# Antibody variants against an Acinetobacter ABM domain-containing protein

The target, an ABM domain-containing protein from Acinetobacter: MVIEQAQITVHAGQEQAFEKKFYEVSEVFRNTEGCQKFRLLRGIDHPQNYALVIQWTSKEIHEAFMQTAEFKQWFTAIKPFLAERIKMEHFERTL

The starting antibody Fv, numbered sequentially along each chain: VH: QVQLVESGGGVVRPGRSLRLSCAASGFTFSNHAMNWVRQAPGKGLEWVAYILDDSSLKYYRDSVKGRFTISRDDSKNTLYLQMNSLRTEDTAVYYCAREHSGEDSNDYYTGYLDVWGLGTTVTVSS VL: DIVMTQSPLSLSVTPGEPASISCRSSQSLLFPGVGNLLDWYLQKPGHSPQLLIYLASKRASGVPDRFSGSGSGTEYTLKISRVEAEDVGVYYCMQSVLMPYTFGQGTKLEIK

Structure prediction before any mutation:
Amino acid sequence: MVIEQAQITVHAGQEQAFEKKFYEVSEVFRNTEGCQKFRLLRGIDHPQNYALVIQWTSKEIHEAFMQTAEFKQWFTAIKPFLAERIKMEHFERTL
Amino acid sequence: QVQLVESGGGVVRPGRSLRLSCAASGFTFSNHAMNWVRQAPGKGLEWVAYILDDSSLKYYRDSVKGRFTISRDDSKNTLYLQMNSLRTEDTAVYYCAREHSGEDSNDYYTGYLDVWGLGTTVTVSS
Amino acid sequence: DIVMTQSPLSLSVTPGEPASISCRSSQSLLFPGVGNLLDWYLQKPGHSPQLLIYLASKRASGVPDRFSGSGSGTEYTLKISRVEAEDVGVYYCMQSVLMPYTFGQGTKLEIK
């Protein structure tokens, strides 16, 4: 099991539109075998900042997902909102 | 046939307004983000403004922010650029450009401008 | 803003000879799993721009095989294997990674 954390920064003033778009395209995560759960977190201190936290069965399943048309559709929908490149890291649980 | 045709250009004095239109045909207009790109005489291409397919996001280059408004009317297959408080530096040929859409093809990548209009000339001079 | 820098800014080529145009970006244009979000456009004299290459290396529909794109990250190249008279014009690279979209300065290609 692997936890993905993606740090997303959106353009100032575009936070509500981004959250709406994310909700509209988030079915890709629910429909992906090996995507166990996901959450989109909005920054309290910096509302332009988001954390997308995804639990994957394995790192290999996440890497395979990134090659799919479904990932490309999701990224295409999100890309216009980005003020910075997405920063992504993988973690394993210690607890 | 896929086509974009701009209109509404002209010669105006600084401080005046113009409204550009871009008539789209031959494709499902509502599936595409749309862009305005301009080219000053003898200069390169300069991106101006962006509107998402559902109009939920509009973005402008800094030099036109607050003066220009991009909009779309999907029932008329038409993109607009309202240009207020025009300056001499806004003198250019204005192109509308269609952004690629995965909904119309098997290629889901976006950002590239796959169809361009013929351009309409805006001249701002005193 | 991502700065796009083209070189050379002008090129004079004998028909049938190859040509090469480079484009450098101030930030990486590579998105893992997606590709390099770098496109090439040609503006022929008196015409509007037309798409040549997208995703750094994919030819747009109707673009001849003599055009090819390559590169990754911050360095990109457009090659024409055999320049023809119809290839004259100004070539622009553009990034679509972040708003505002930005173009290179353009490279004018002329025939000797």

All structures and effects on binding described here are computer predictions, not measurements.

## Design 1: light-chain L30I

Light-chain Leu30, in CDR-L1, makes a backbone hydrogen bond to target Arg85. Changing it to isoleucine leaves the ranking about level, so the starting design remains the running best. Ile30 keeps the bond, probably because a main-chain interaction depends little on how the side chain branches.

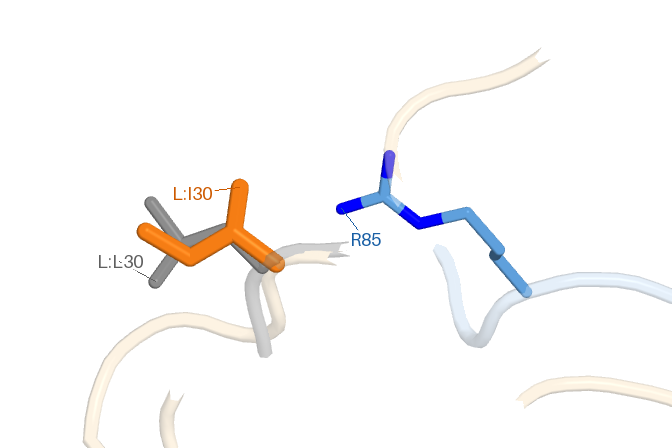
Light-chain L30I beside target Arg85, with the old side chain in gray, the new one in orange and the target in blue. Each close-up shows one of several predicted models, with close polar atoms joined by dashes; only those that persist from model to model count as bonds in the text.

## Design 2: heavy-chain T110D / light-chain V97A

Heavy-chain Thr110 in CDR-H3 rests on target Thr76, while light-chain Val97 in CDR-L3 grazes target Lys79 and Arg85. The pair is predicted to be tolerated, without a gain, and is not kept. Asp110 still meets Thr76 and Ala97 still brushes Lys79, which may explain the unchanged standing.

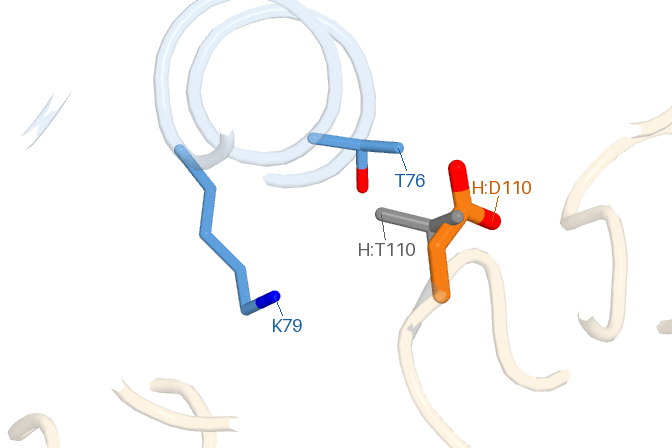
Heavy-chain T110D with target Thr76 and Lys79.

## Design 3: heavy-chain L57N

Heavy-chain Leu57 in CDR-H2 lies against target Gln14, Pro80 and Phe81. With asparagine here, the design ranks worse and is dropped. Its modelled placement is too uncertain to assign contacts, but a polar amide is plausibly a poor partner for the nonpolar rings of Pro80 and Phe81.

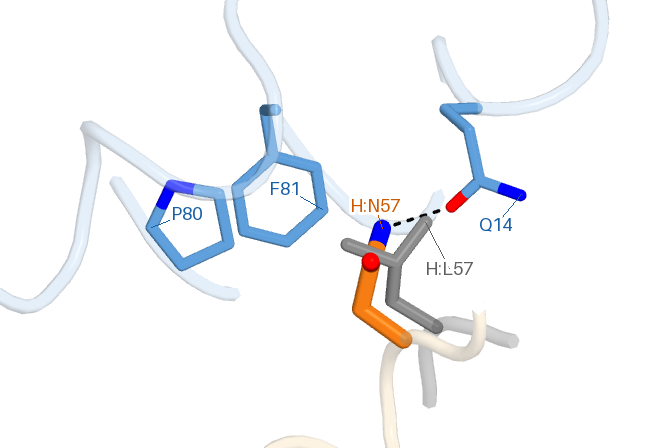
Heavy-chain L57N with target Gln14, Pro80 and Phe81.

## Design 4: light-chain L98K

Light-chain Leu98 in CDR-L3 contacts Leu82 and Glu84 in a target loop. Lysine is predicted to be damaging, and leucine stays. No reliable complex emerges. Although lysine could in principle pair with Glu84, hydrophobic contact with Leu82 seems to matter more.

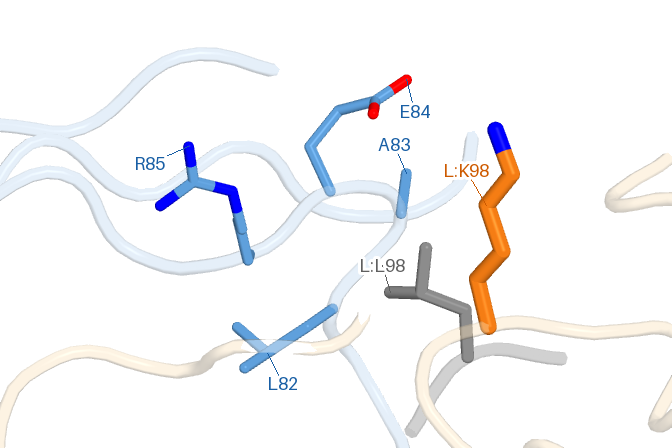
Light-chain L98K with target Leu82, Ala83, Glu84 and Arg85.

## Design 5: light-chain V97L/M99H

Both CDR-L3 residues make only glancing contact, Val97 with target Lys79 and Arg85, and Met99 with target His11 and Pro80. This design ranks better and becomes the running best.

Leu97 now packs against Arg85, while His99 remains peripheral. Heavy-chain Tyr59 gains a hydrogen bond to the Pro80 backbone, though the heavy chain loses packing at Tyr50 and Leu52 and the salt bridge from Asp54 to target Lys21. Leucine's longer reach may help, but neither mutation is tested alone.

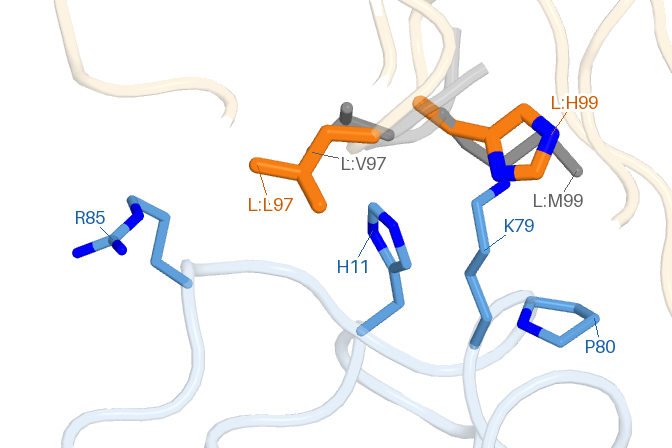
Light-chain V97L/M99H with target His11, Lys79, Pro80 and Arg85.

## Design 6: light-chain L37Y

In the running best, light-chain Leu37 of CDR-L1 sits against Phe75 and Lys79 on a helical stretch of the target. Tyrosine is predicted to be advantageous and is carried forward.

Tyr37 keeps the same partners, while target Lys72 trades contact with heavy-chain Tyr109 for light-chain Val34. A broad aromatic ring may fit better against the phenylalanine and the hydrocarbon stem of Lys79.

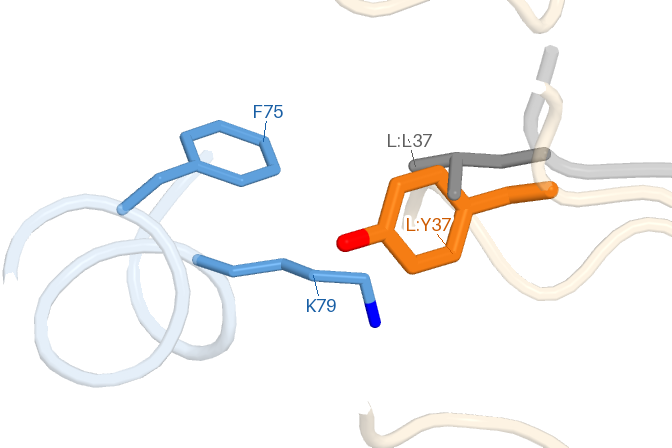
Light-chain L37Y with target Phe75 and Lys79.

## Design 7: heavy-chain Y108W / light-chain Y101P

Heavy-chain Tyr108 in CDR-H3 covers target Ala69, Lys72 and Gln73 and makes a backbone hydrogen bond to Thr76. Light-chain Tyr101 in CDR-L3 just reaches target Lys79. The combination ranks worse and is set aside.

Trp108 keeps the bond but packs only against Gln73, and Pro101 has no lasting target contact. New hydrogen bonds from heavy-chain Tyr109 and light-chain His99 apparently do not compensate. The larger ring may fit poorly, or proline may distort its loop.

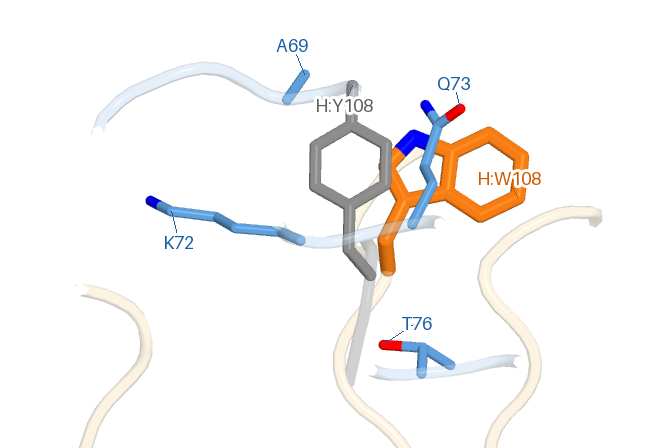
Heavy-chain Y108W with target Ala69, Lys72, Gln73 and Thr76.

## Design 8: heavy-chain Y59H/Y109R

Tyr59 in CDR-H2 leans on target His11 and hydrogen-bonds to the Pro80 backbone, while Tyr109 in CDR-H3 skims target Lys72 and Thr76. Together the mutations are predicted to be damaging, so both tyrosines stay.

His59 and Arg109 preserve those contacts, but heavy-chain Tyr108 loses target Ala69 and Lys72. That loss may outweigh the packing gained by heavy-chain Tyr50 and light-chain Leu97. Either mutation could be responsible.

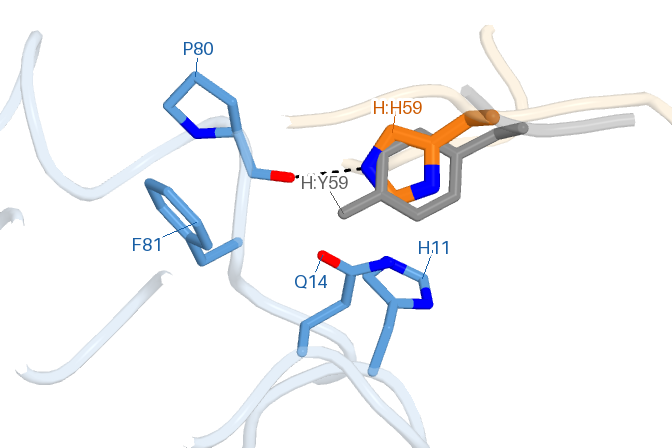
Heavy-chain Y59H with target His11, Gln14, Pro80 and Phe81.

## Design 9: heavy-chain Y109R / light-chain Y37F

Heavy-chain Tyr109 lightly touches target Lys72 and Thr76, and light-chain Tyr37 rests on target Phe75 and Lys79. The result ranks worse than the running best, which stands.

Phe37 retains its partners, while Arg109 places a positive charge near Lys72. Repulsion is a plausible cost, as is the loss of the hydroxyl at position 37, and this design cannot separate them.

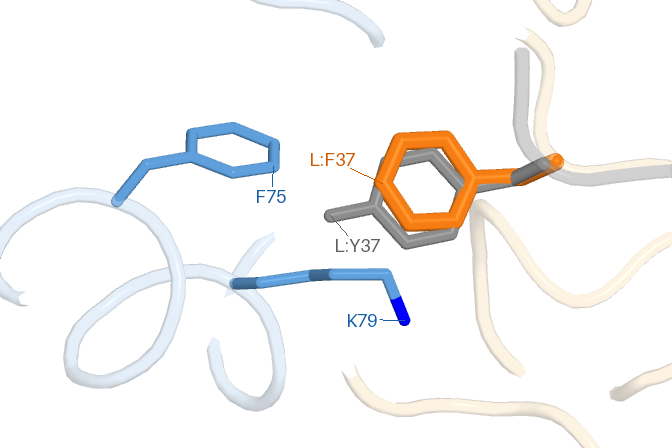
Light-chain Y37F with target Phe75 and Lys79.

## Design 10: heavy-chain G111D

Heavy-chain Gly111 in CDR-H3 has only faint contact with target Lys79. Aspartate ranks far worse and is discarded.

Asp111 packs against Lys79 and forms a salt bridge with it, so its own contacts do not explain the drop. The loop may need glycine's small size or its access to unusual backbone angles.

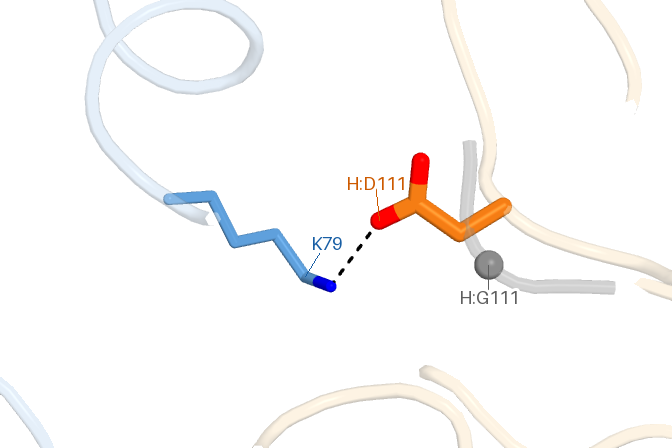
Heavy-chain G111D with target Lys79.

## Design 11: light-chain Y37R

Arginine replaces the light-chain Tyr37 ring that lies against target Phe75 and Lys79. The mutation is predicted to be severely damaging, and tyrosine is retained. The complex is too uncertain to read new contacts from. A likely problem is that arginine gives up aromatic packing while bringing positive charge toward Lys79.

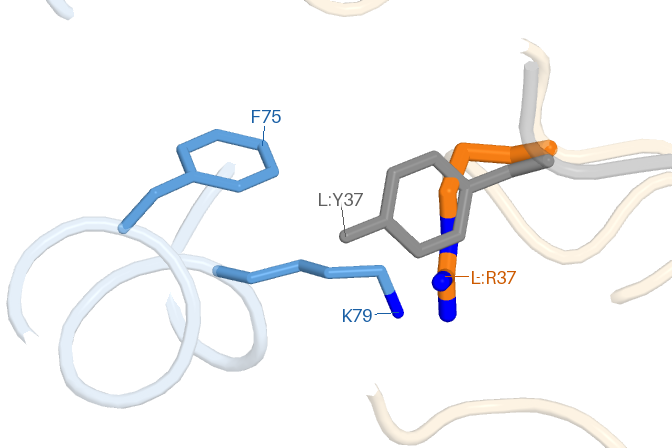
Light-chain Y37R, laid onto the earlier design's pose, with target Phe75 and Lys79.

## Design 12: heavy-chain Y109E / light-chain L30Y

Heavy-chain Tyr109 sits at the edge of target Lys72 and Thr76, and light-chain Leu30 makes its backbone hydrogen bond to target Arg85. This pairing ranks worse and is not adopted.

Glu109 makes no stable contact, while Tyr30 keeps the bond. Light-chain Pro32 gains target Met88, but light-chain Val34 loses target Phe71, Lys72 and Phe75. This suggests an unfavorable shift of CDR-L1, although neither mutation can be singled out.

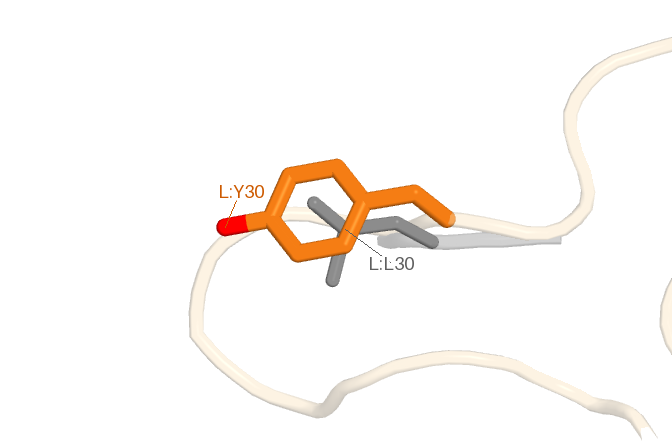
Light-chain L30Y, with no target residue near enough to be drawn.

## Design 13: heavy-chain T110D / light-chain Y37F

Heavy-chain Thr110 contacts target Thr76, and light-chain Tyr37 contacts target Phe75 and Lys79. Replacing both is predicted to be damaging, so the running best is unchanged.

Asp110 only grazes Thr76 and Lys79, while Phe37 keeps its packing. Both designs containing Y37F rank worse, and T110D is tolerated in design 2, hinting that the tyrosine hydroxyl matters. The backgrounds and partner mutations differ, however, so this remains an inference.

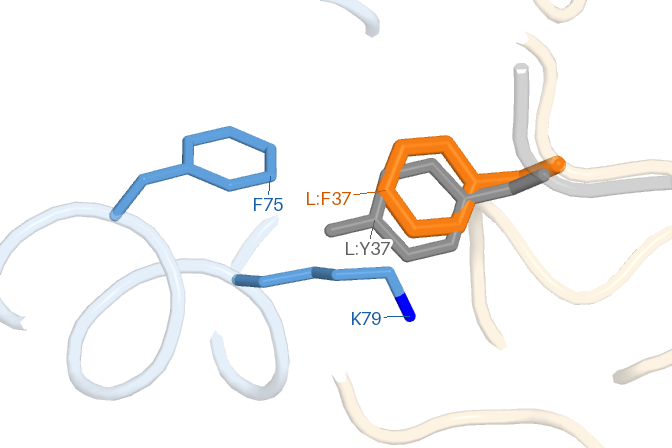
Light-chain Y37F beside target Phe75 and Lys79.

## Design 14: light-chain F31L

In the running best, light-chain Phe31 of CDR-L1 nestles against target Phe71, Phe75 and Ile86. Leucine ranks worse and is not kept. Leu31 reaches only Phe75, and light-chain Val34 loses target Lys72. The smaller side chain seems to surrender packing without gaining anything in return.

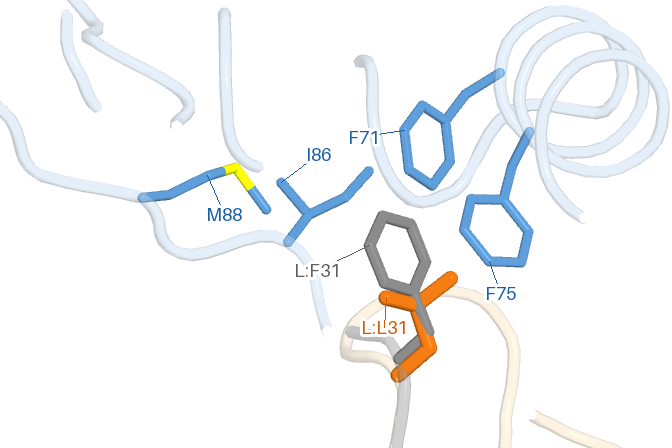
Light-chain F31L with target Phe71, Phe75, Ile86 and Met88.

## Design 15: heavy-chain G111Q

Glutamine takes the place of heavy-chain Gly111, which scarcely meets target Lys79. The design ranks far worse, so glycine stays.

Gln111 hydrogen-bonds to Lys79 and the target's Thr76 backbone, but neighboring heavy-chain Thr110 loses its packing against Thr76. Both a charged and a neutral side chain fare badly here despite adding contacts, which supports a need for glycine's size or flexibility.

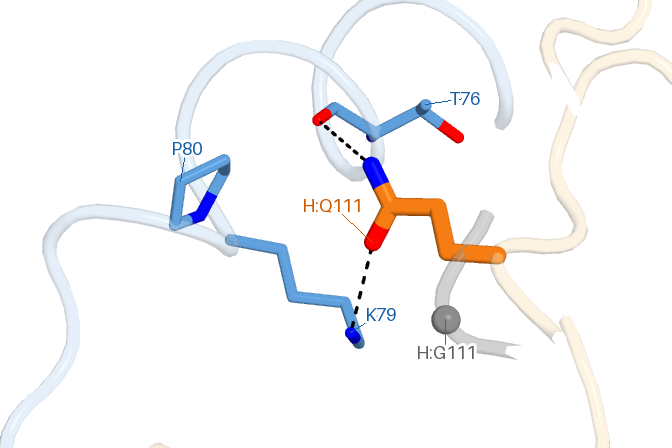
Heavy-chain G111Q with target Thr76, Lys79 and Pro80.

## Design 16: light-chain F31Q

Light-chain Phe31, still against target Phe71, Phe75 and Ile86, becomes glutamine. This mutation is predicted to be advantageous and joins the running best.

Like leucine, Gln31 packs only against Phe75, but now light-chain Gly33 gains a backbone hydrogen bond to target Lys72. A flexible, polar side chain may let CDR-L1 settle in a way that repays the lost packing.

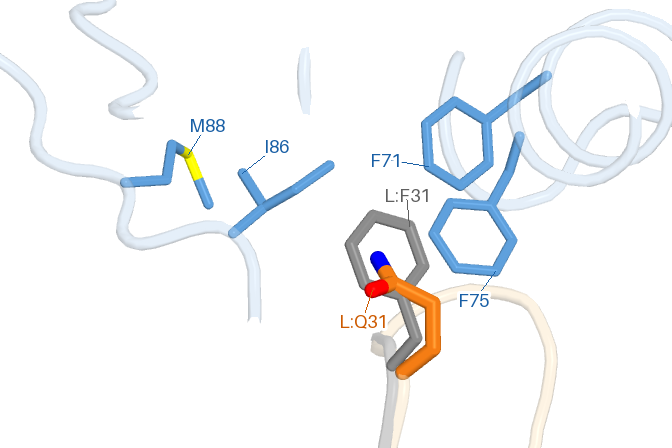
Light-chain F31Q with target Phe71, Phe75, Ile86 and Met88.

## Design 17: heavy-chain Y109V

Heavy-chain Tyr109 now only brushes target Thr76. Valine ranks about the same and is not carried forward.

Val109 is similarly peripheral, suggesting that the ring is dispensable. Heavy-chain Tyr59 gains packing against target Pro80, while light-chain Gly33 loses its bond and Val34 some packing, with little net effect.

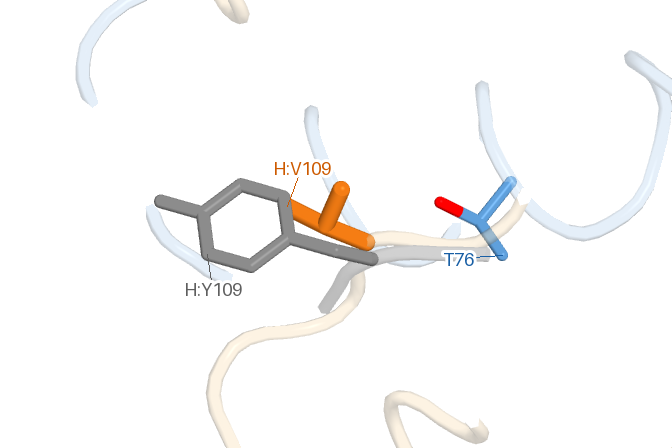
Heavy-chain Y109V with target Thr76.

## Design 18: heavy-chain D53Y/L57A

In CDR-H2, Asp53 has no consistent target contact, while Leu57 lies against target Gln14, Pro80 and Phe81. The pair ranks better and becomes the running best.

Tyr53 hydrogen-bonds to target Lys21, and Ala57 keeps contact with Phe81. Heavy-chain Leu52 and Tyr59 gain packing against Phe81 and Gln14, respectively. Alanine may make room for these neighbors while staying nonpolar, unlike asparagine, but the benefit could come from either mutation or both.

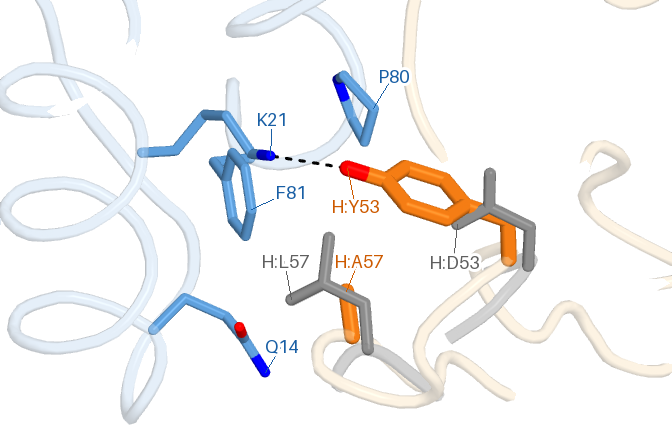
Heavy-chain D53Y/L57A with target Gln14, Lys21, Pro80 and Phe81.

## The overall best design

Design 18 is the overall best, ranking far better than the start, with a confidently predicted interface. It carries heavy-chain D53Y/L57A and light-chain F31Q/L37Y/V97L/M99H.

Its sequence: VH: QVQLVESGGGVVRPGRSLRLSCAASGFTFSNHAMNWVRQAPGKGLEWVAYILYDSSAKYYRDSVKGRFTISRDDSKNTLYLQMNSLRTEDTAVYYCAREHSGEDSNDYYTGYLDVWGLGTTVTVSS VL: DIVMTQSPLSLSVTPGEPASISCRSSQSLLQPGVGNYLDWYLQKPGHSPQLLIYLASKRASGVPDRFSGSGSGTEYTLKISRVEAEDVGVYYCMQSLLHPYTFGQGTKLEIK

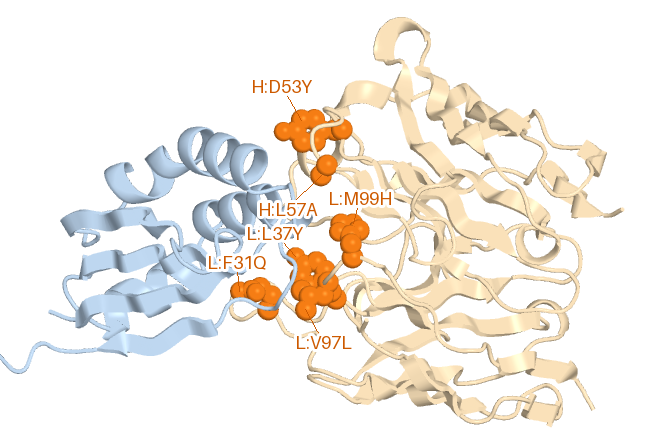
The final complex, with the target in pale blue, the binder in pale orange and side chains that differ from the start as orange spheres.

## What this target wants from a binder

The predictions favor a binder that covers the target's helical surface from Ala69 to Phe81 and the following loop through Arg85, largely with uncharged side chains and backbone hydrogen bonds.

On the light chain, they favor tyrosine at 37 against target Phe75 and Lys79, glutamine over phenylalanine or leucine at 31, and hydrophobic Leu98 against target Leu82. Light-chain Val34 adds packing along the helix, and Leu97, favored together with His99, reaches target Arg85.

On the heavy chain, they favor keeping Gly111 and, on evidence from paired mutations only, Tyr59 and Tyr108. Position 57 appears to suit a nonpolar residue beside target Phe81, with alanine doing well when accompanied by Tyr53.

The changes to avoid are those predicted to be damaging, above all aspartate or glutamine at heavy-chain 111 and arginine at light-chain 37, but also lysine at light-chain 98 and asparagine at heavy-chain 57. Even a new salt bridge can accompany a much worse ranking, so the predictions appear to favor the fit of the whole loop over any single added contact.